A phenylalanine on one of the target's helices anchored the site, with a methionine, a leucine and an asparagine-rich loop around it. The target was a glyoxalase from Fluviicola, possibly just one domain of it, and the binder was a 94-residue minibinder. All structures and binding effects described here were inferred by computation, not observed in experiments.

Target sequence: MMRSSLLPEIFFDESVDSSGLELFQNQHLRAILKYQNDYLNLLVLDCCKQMNPNLSNLPQKERNRFIRQTIQNNQALRNQCVGLIVSFLELDQFTWYLNHKTDCNKRILQMVEKRVLKD

Starting binder sequence: NDDDDEEDEREDKGLYKMLDLMAYLAIKMSLKQNGVTGVPEAEIEAFAERLGAEQLKVARARKARGEPVDYQAVHAQLDIELQKFLAEWRAAHQ

Computed backbone of the complex, before any changes:
């Protein structure tokens, strides 16, 4: 029994649609993000506090806005967060990731944002 | 060479957005802490944009020297400008 016969054929398609990325997210990314939860929160908040020493004094709405904007605009943080997640992919999953990197990175960072702002 | 220019412009755009937001939040916090009311939102936004643009120039000069953004210095300068604003506001509204 080949592994590919158990998976939707879209995993082997070089073109990406929303169902292929959504499946990759559900099968691999969600578990990794949950596992890395504490490291992601520490990494993001450390970056935000370095940029704004008054972060803890902001009302929650403004603090969340600053955190969101930092994730969206600080390229070094974005790269670190992506690296922290994709480093847990198995080699074949990582190969798929490299072929869909732009869309996958966007999804990873959206998931990081939601996770960090939930806390 | 052209790729380097585009990456620099995107980095600068993101940095400006963060510097503008830092200034905006510092202004709002300072006004609240000092009991200042009645400053139109548009004036707060314009003040933040000016301060952010000034700090972007400083950050670009540091980047040209291979130095990272100095956020402590950014906030120190914002405090100086906010003290000037508060002093002028108090003089105008006593």
């Amino acid at each position: 029994m080949m592994r590919s016969s158990l998976l939707p054929e879209i995993f082997f398609d070089e073109s990406v649609d929303s169902s292929g990325l959504e499946l990759f997210q559900n099968q691999h990314l969600r578990a990794i993000l949950k596992y890395q939860n504490d490291y992601l929160n520490l990494l993001v908040l450390d970056c935000c506090k370095q940029m704004n020493p008054n972060l803890s004094n902001l009302p929650q709405k403004e603090r969340n806005r600053f955190i969101r904007q930092t994730i969206q605009n600080n390229q070094a943080l974005r790269n670190q967060c992506v690296g922290l997640i994709v480093s847990f992919l198995e080699l074949d999953q990582f190969t798929w990731y490299l072929n869909h990197k732009t869309d996958c990175n966007k999804r990873i960072l959206q998931m990081v944002e939601k996770r960090v702002l939930k806390d | 060479n052209d790729d380097d220019d585009e990456e620099d412009e995107r980095e600068d755009k993101g940095l400006y957005k963060m510097l503008d937001l830092m200034a905006y939040l510092a202004i709002k916090m300072s006004l609240k802490q000092n009991g200042v009311t009645g400053v139109p939102e548009a004036e707060i936004e314009a003040f933040a944009e000016r301060l952010g643009a000034e700090q972007l120039k400083v950050a670009r000069a540091r980047k040209a020297r291979g130095e990272p953004v100095d956020y402590q210095a950014v906030h120190a300068q914002l405090d100086i400008e906010l003290q000037k604003f508060l002093a002028e506001w108090r003089a105008a509204h006593q």

The binder's first helix supplied most of the starting interface. Its Met18, Leu21, Met22 and Leu25 gathered around the target's Phe66, while its Lys17 reached Asn73 and its Met29 reached Asn57. From the binder's third helix, Tyr71 rested against the target's Met51, and His75 hydrogen-bonded to the backbone of that methionine. Every substitution was in the binder, and each mutant was built on, and compared with, the best design so far.

The first mutant combined Leu25Glu with Met29Ile, and predicted affinity decreased. Leu25 had lain against the target's Leu58, Glu62 and Phe66. Glutamate kept the Leu58 contact and formed a salt bridge with the target's Arg65, but gave up the rest, while Ile29 touched Leu58 in place of Asn57. The salt bridge may have been poor compensation for leaving the aromatic ring, although either substitution could have been responsible.

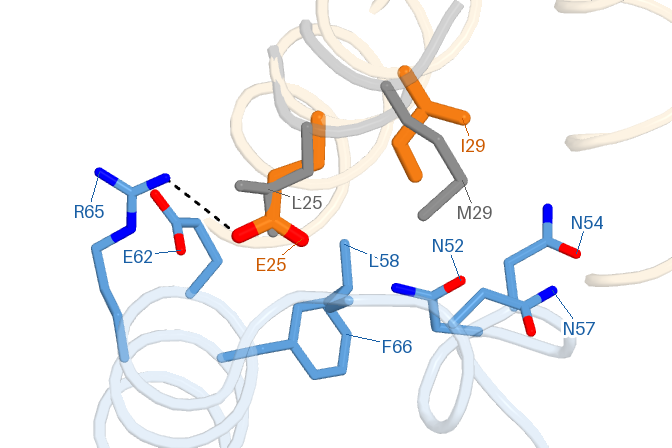
Leu25Glu and Met29Ile near the target's Asn57, Leu58, Glu62, Arg65 and Phe66, with old side chains in gray, new ones in orange and target residues in blue. Here and below, any dashes link polar atoms that lie close in one sampled model; the text follows the consensus of the predictions, so the two can differ.

With Gly14Asp and Lys17Arg, predicted binding was weaker. Gly14 had only grazed the target's Asn73, and aspartate made fuller contact with it. Arginine at position 17 met the same asparagine that lysine had. No partner was lost at either position, so the contacts did not explain the decline.

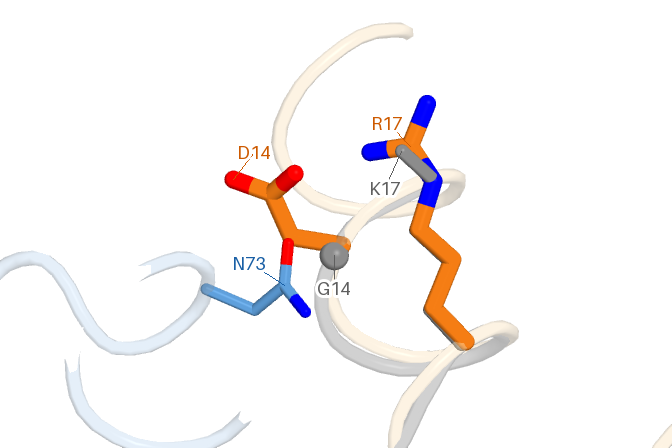
Gly14Asp and Lys17Arg beside the target's Asn73.

Met18Tyr together with His75Phe brought a large decrease in predicted affinity, and the binder could no longer be placed reliably on the target. Met18 had nestled among the target's Met51, Phe66, Gln69, Thr70 and Asn73, a space that may suit a flexible chain better than a rigid ring. Phenylalanine at position 75, meanwhile, had no polar atom to continue the histidine's hydrogen bond. Both were plausible causes.

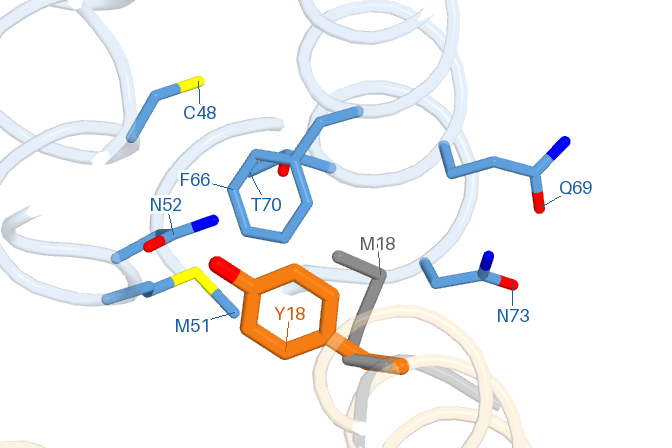
Met18Tyr, laid onto the earlier design's pose, among the target's Met51, Phe66, Gln69, Thr70 and Asn73.

Pairing Tyr24Trp with Tyr71Ser made predicted binding much weaker and left the pose uncertain. Tyr24 had merely brushed the target's Arg65, whereas Tyr71 had sat against its Met51. Aromatic rings associate well with methionine's sulfur and methyl group, and serine was probably too small to replace that surface, though the bulkier tryptophan could also have contributed.

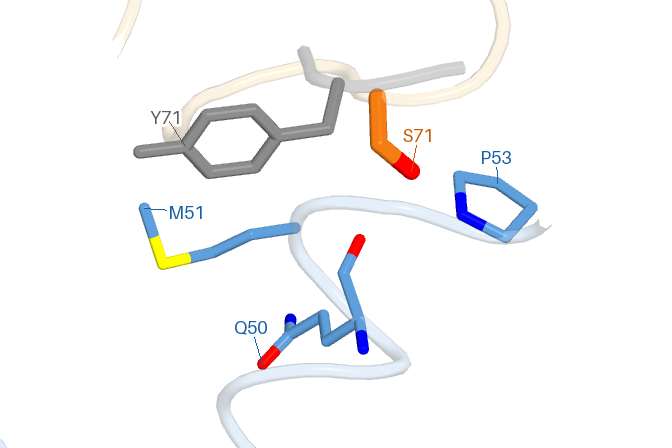
Tyr71Ser, laid onto the earlier design's pose, with the target's Gln50, Met51 and Pro53.

Predicted affinity fell sharply for the mutant carrying Gly14Val and Tyr24Val, which had no dependable pose. The original residues had made only glancing contact with the target's Asn73 and Arg65, respectively, so lost contacts offered little explanation. Valine branches at its beta carbon and is a relatively poor helix former, and adding it at both positions may have unsettled the first helix.

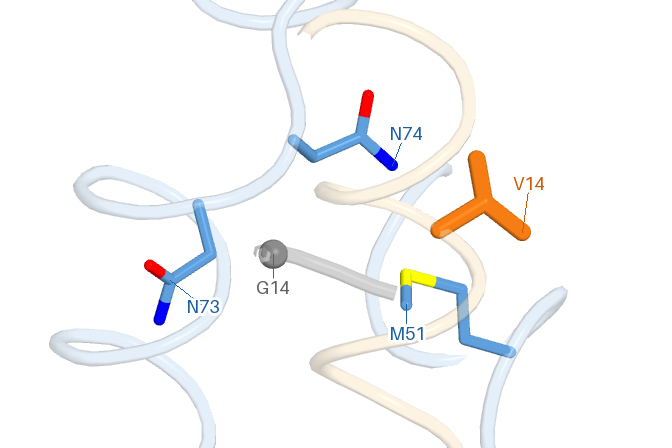
Gly14Val, laid onto the earlier design's pose, near the target's Met51, Asn73 and Asn74.

Leu25Val, made alone, gave much weaker predicted binding, and no binding arrangement emerged with confidence. Here the effect belonged to a single position. Valine is hydrophobic like leucine but a carbon shorter, and it probably could not span the space between the target's Leu58, Glu62 and Phe66. Shape appeared to matter as well as nonpolar character.

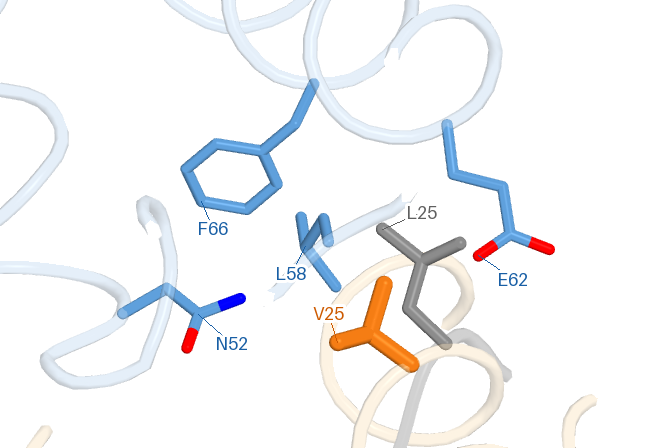
Leu25Val facing the target's Leu58, Glu62 and Phe66.

Lys17His left predicted affinity essentially unchanged. Histidine retained the lysine's contact with the target's Asn73 and also leaned on Gln69, forming a hydrogen bond to it. An exposed hydrogen bond largely replaces bonds to water, which may be why this one brought no clear benefit. The starting sequence remained the best design so far.

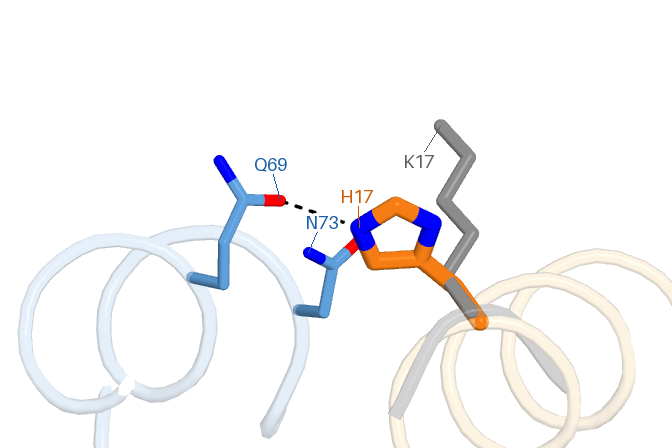
Lys17His with the target's Gln69 and Asn73.

When Gly14Asn was combined with Tyr71Met, predicted affinity decreased greatly and the pose became unreliable. Methionine kept position 71 hydrophobic, but lacked the flat face that tyrosine had presented to the target's Met51. That suggested a need for the ring, although the asparagine introduced near the target's Asn73 could not be cleared of blame.

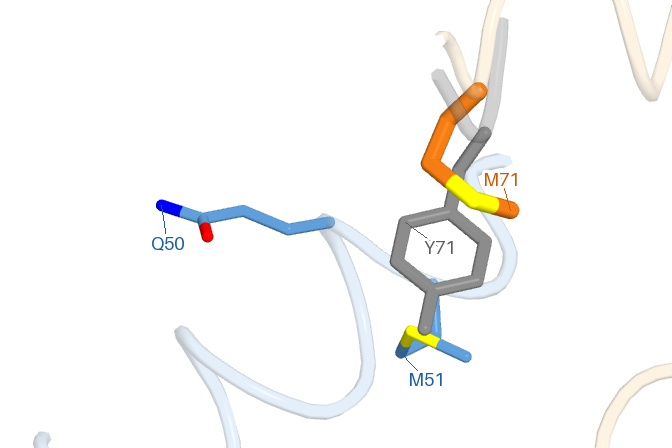
Tyr71Met beside the target's Gln50 and Met51.

The mutant with Gly14Asp and Tyr71Leu had far weaker predicted binding and could not be positioned with any certainty. Asp14 had been compatible with a defined pose when paired with Arg17, so suspicion fell mainly on the leucine facing the target's Met51. Serine, methionine and leucine at position 71 had now each accompanied a large loss, though always alongside another substitution.

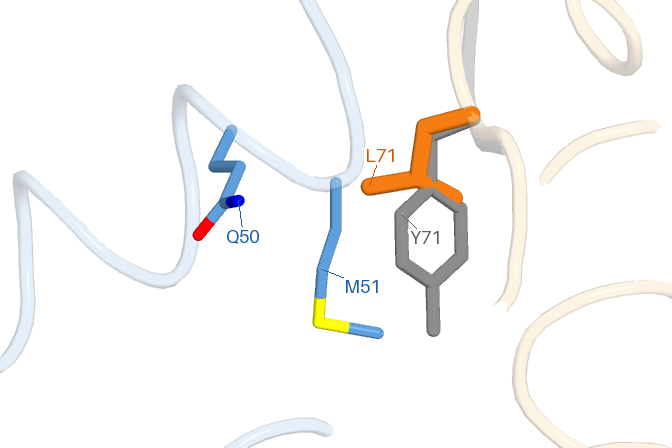
Tyr71Leu, laid onto the earlier design's pose, next to the target's Gln50 and Met51.

Gly14Arg and Ala26Asn together increased predicted affinity. Ala26 had made no lasting contact with the target, but asparagine hydrogen-bonded to Asn52 and Asn54 in its loop. An amide can both donate and accept hydrogen bonds, making it a natural partner for such a polar stretch. Arg14 settled against the target's Asn73, which the binder's Lys17 no longer touched, and the binder's Met22 shifted from Met51 to Asn52. The new attachment to the loop was an attractive explanation, but neither substitution was tested alone. Both were carried forward in what became the best design so far.

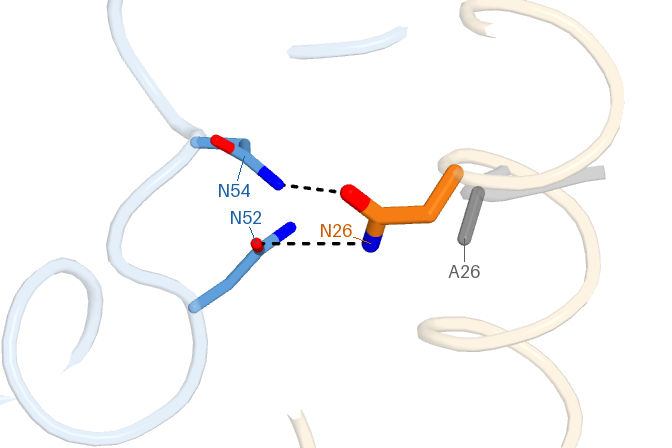
Ala26Asn with the target's Asn52 and Asn54.

On that background, Tyr24Trp with His75Ile made predicted binding much weaker, with no trustworthy pose. Besides bonding to the backbone of the target's Met51, His75 had lain along Asn52 and Pro53. Isoleucine could supply neither the hydrogen bond nor a flat ring. Trp24, near the target's Arg65, had also featured in an earlier large loss, so its share remained open.

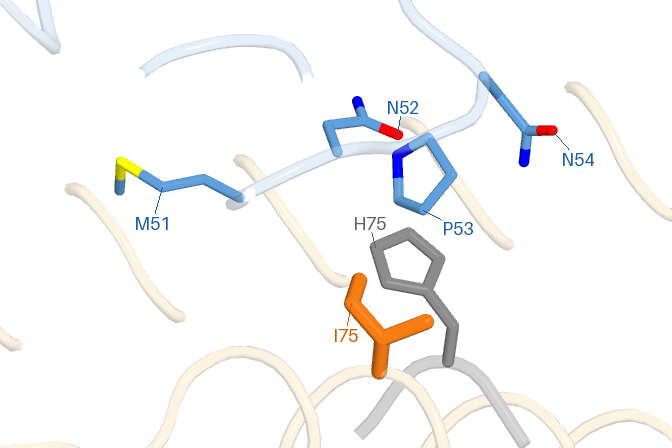
His75Ile near the target's Met51, Asn52, Pro53 and Asn54.

A steep decrease in predicted affinity followed Leu21Lys and Leu25Val, and the binder's placement was again unresolved. Leu21 had been cradled by the target's Arg65, Phe66 and Gln69, so lysine would have brought a positive charge close to both an arginine and a nonpolar ring. However, Val25 alone had been enough to unsettle the starting design, so this mutant said little about the lysine itself.

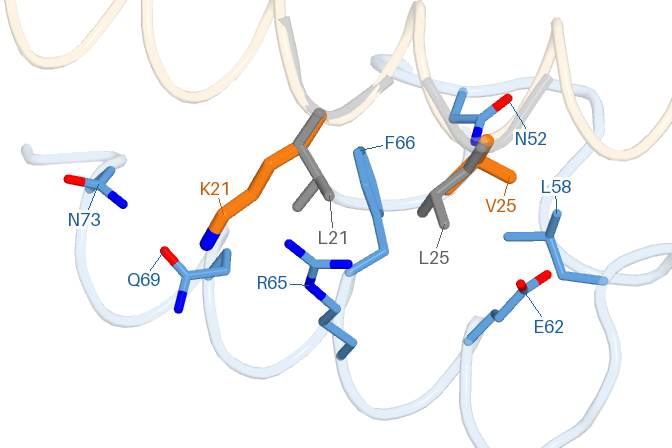
Leu21Lys and Leu25Val, laid onto the earlier design's pose, with the target's Leu58, Glu62, Arg65, Phe66 and Gln69.

For Leu25Ile with Lys28Arg, predicted binding was far weaker. Isoleucine still reached the target's Leu58 and Phe66 but lost Glu62. Lys28 had only skimmed that glutamate, and arginine found no stable partner. Isoleucine has the same atoms as leucine but branches nearer the backbone, as valine does. This fitted a preference for leucine's shape at position 25, although a cost from Arg28 could not be excluded.

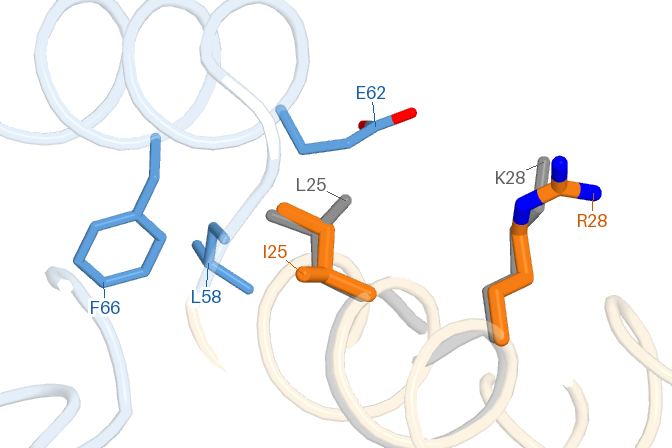
Leu25Ile and Lys28Arg by the target's Leu58, Glu62 and Phe66.

His75Val on its own decreased predicted affinity by a large margin. Valine kept contact with the target's Pro53 but lost both Asn52 and the hydrogen bond to the Met51 backbone. This isolated the importance of the histidine, and suggested that the phenylalanine and isoleucine tried earlier had also suffered from being unable to bond to the target's main chain.

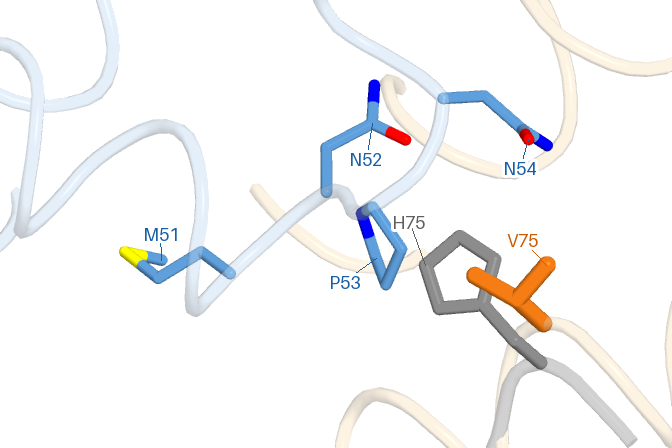
His75Val alongside the target's Met51, Asn52 and Pro53.

The single substitution Met29Leu gave stronger predicted binding. In the best design so far, Met29 had touched the target's Asn54, Asn57 and Leu58, and leucine touched exactly the same residues, so new partners did not account for the gain. Leucine may have fitted the loop more snugly, or had less flexibility to lose on binding. It was kept, joining Arg14 and Asn26.

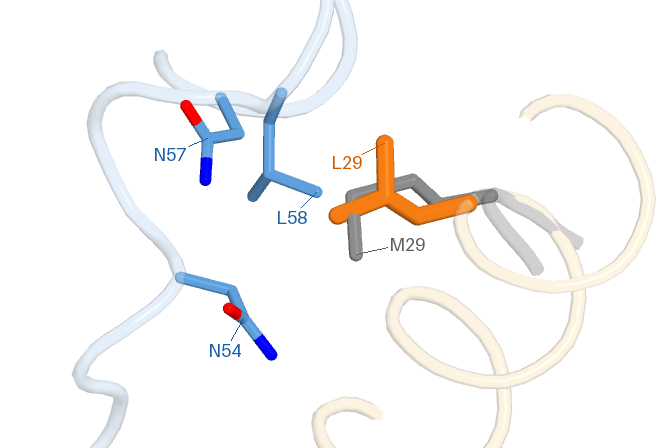
Met29Leu against the target's Asn54, Asn57 and Leu58.

Introducing Leu21Gln and Asn26Gln weakened predicted binding greatly and left no convincing pose. Glutamine at position 21 replaced a nonpolar side chain beside the target's Phe66 with a polar one. At position 26 it preserved the amide but added a methylene group, which may have displaced it from the target's Asn52 and Asn54. The two effects could not be separated.

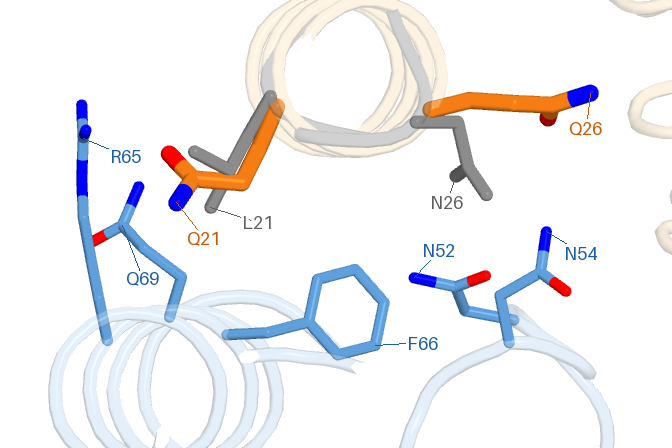
Leu21Gln and Asn26Gln, laid onto the earlier design's pose, with the target's Asn52, Asn54, Arg65, Phe66 and Gln69.

With Tyr24Lys and Lys32Arg, predicted affinity increased. Lys32 had lacked a consistent partner, whereas arginine lay against the target's Pro59 and formed a salt bridge with Glu62, its long side chain and broad guanidinium group suiting both roles. Lys24, replacing a tyrosine that had hardly engaged the target, put a like charge near Arg65. The arginine therefore seemed the likelier source of the gain, though the pair was only tested together. Both substitutions were retained.

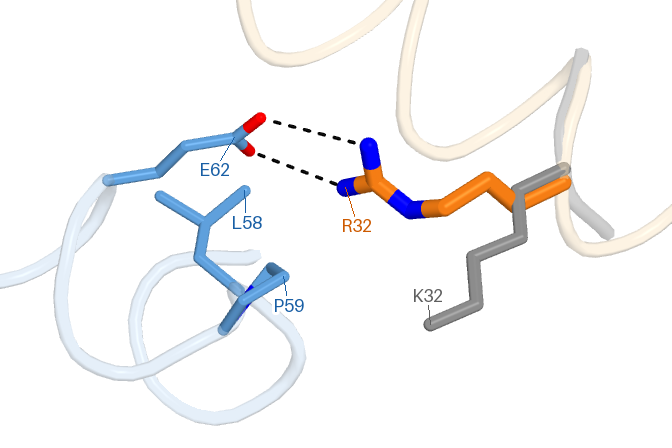
Lys32Arg with the target's Leu58, Pro59 and Glu62.

This mutant was the best design overall, differing from the start by Gly14Arg, Tyr24Lys, Ala26Asn, Met29Leu and Lys32Arg. Its predicted binding was far stronger than that of the starting design, and its interface was modelled with confidence.

Final binder sequence: NDDDDEEDEREDKRLYKMLDLMAKLNIKLSLRQNGVTGVPEAEIEAFAERLGAEQLKVARARKARGEPVDYQAVHAQLDIELQKFLAEWRAAHQ

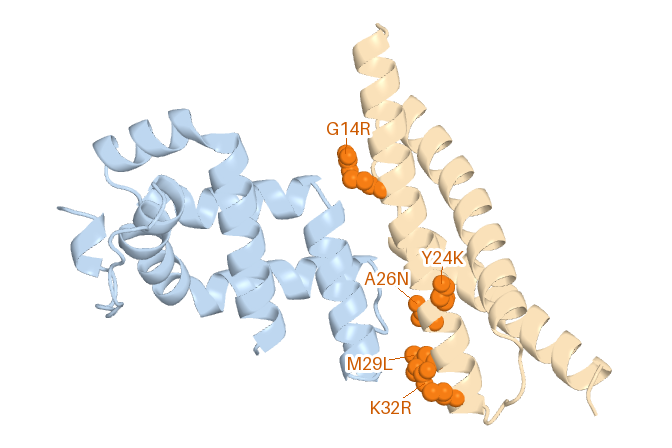
The whole final complex, with the target in pale blue, the binder in pale orange and the side chains that differ from the start as orange spheres.

Taken together, the predictions favored a closely fitting hydrophobic center, with the binder's Met18, Leu21 and Leu25 around the target's Phe66, and Tyr71 and His75 holding its Met51. Single substitutions made the case clearest for leucine at position 25 and a hydrogen-bonding histidine at 75, while the evidence for 18, 21 and 71 came from paired changes. The gains lay around this center. They favored leucine at 29 against the target's Asn54, Asn57 and Leu58 and, less separably, a short amide at 26 for Asn52 and Asn54, an arginine at 32 for Pro59 and Glu62, and an arginine at 14 beside Asn73. Position 17 accepted lysine or histidine, and position 24 did not require a ring. The predictions argued against beta-branched or acidic side chains at 25 and nonpolar ones at 75 and, more tentatively, against a bulky ring at 18, polar residues at 21 and removing the aromatic ring at 71.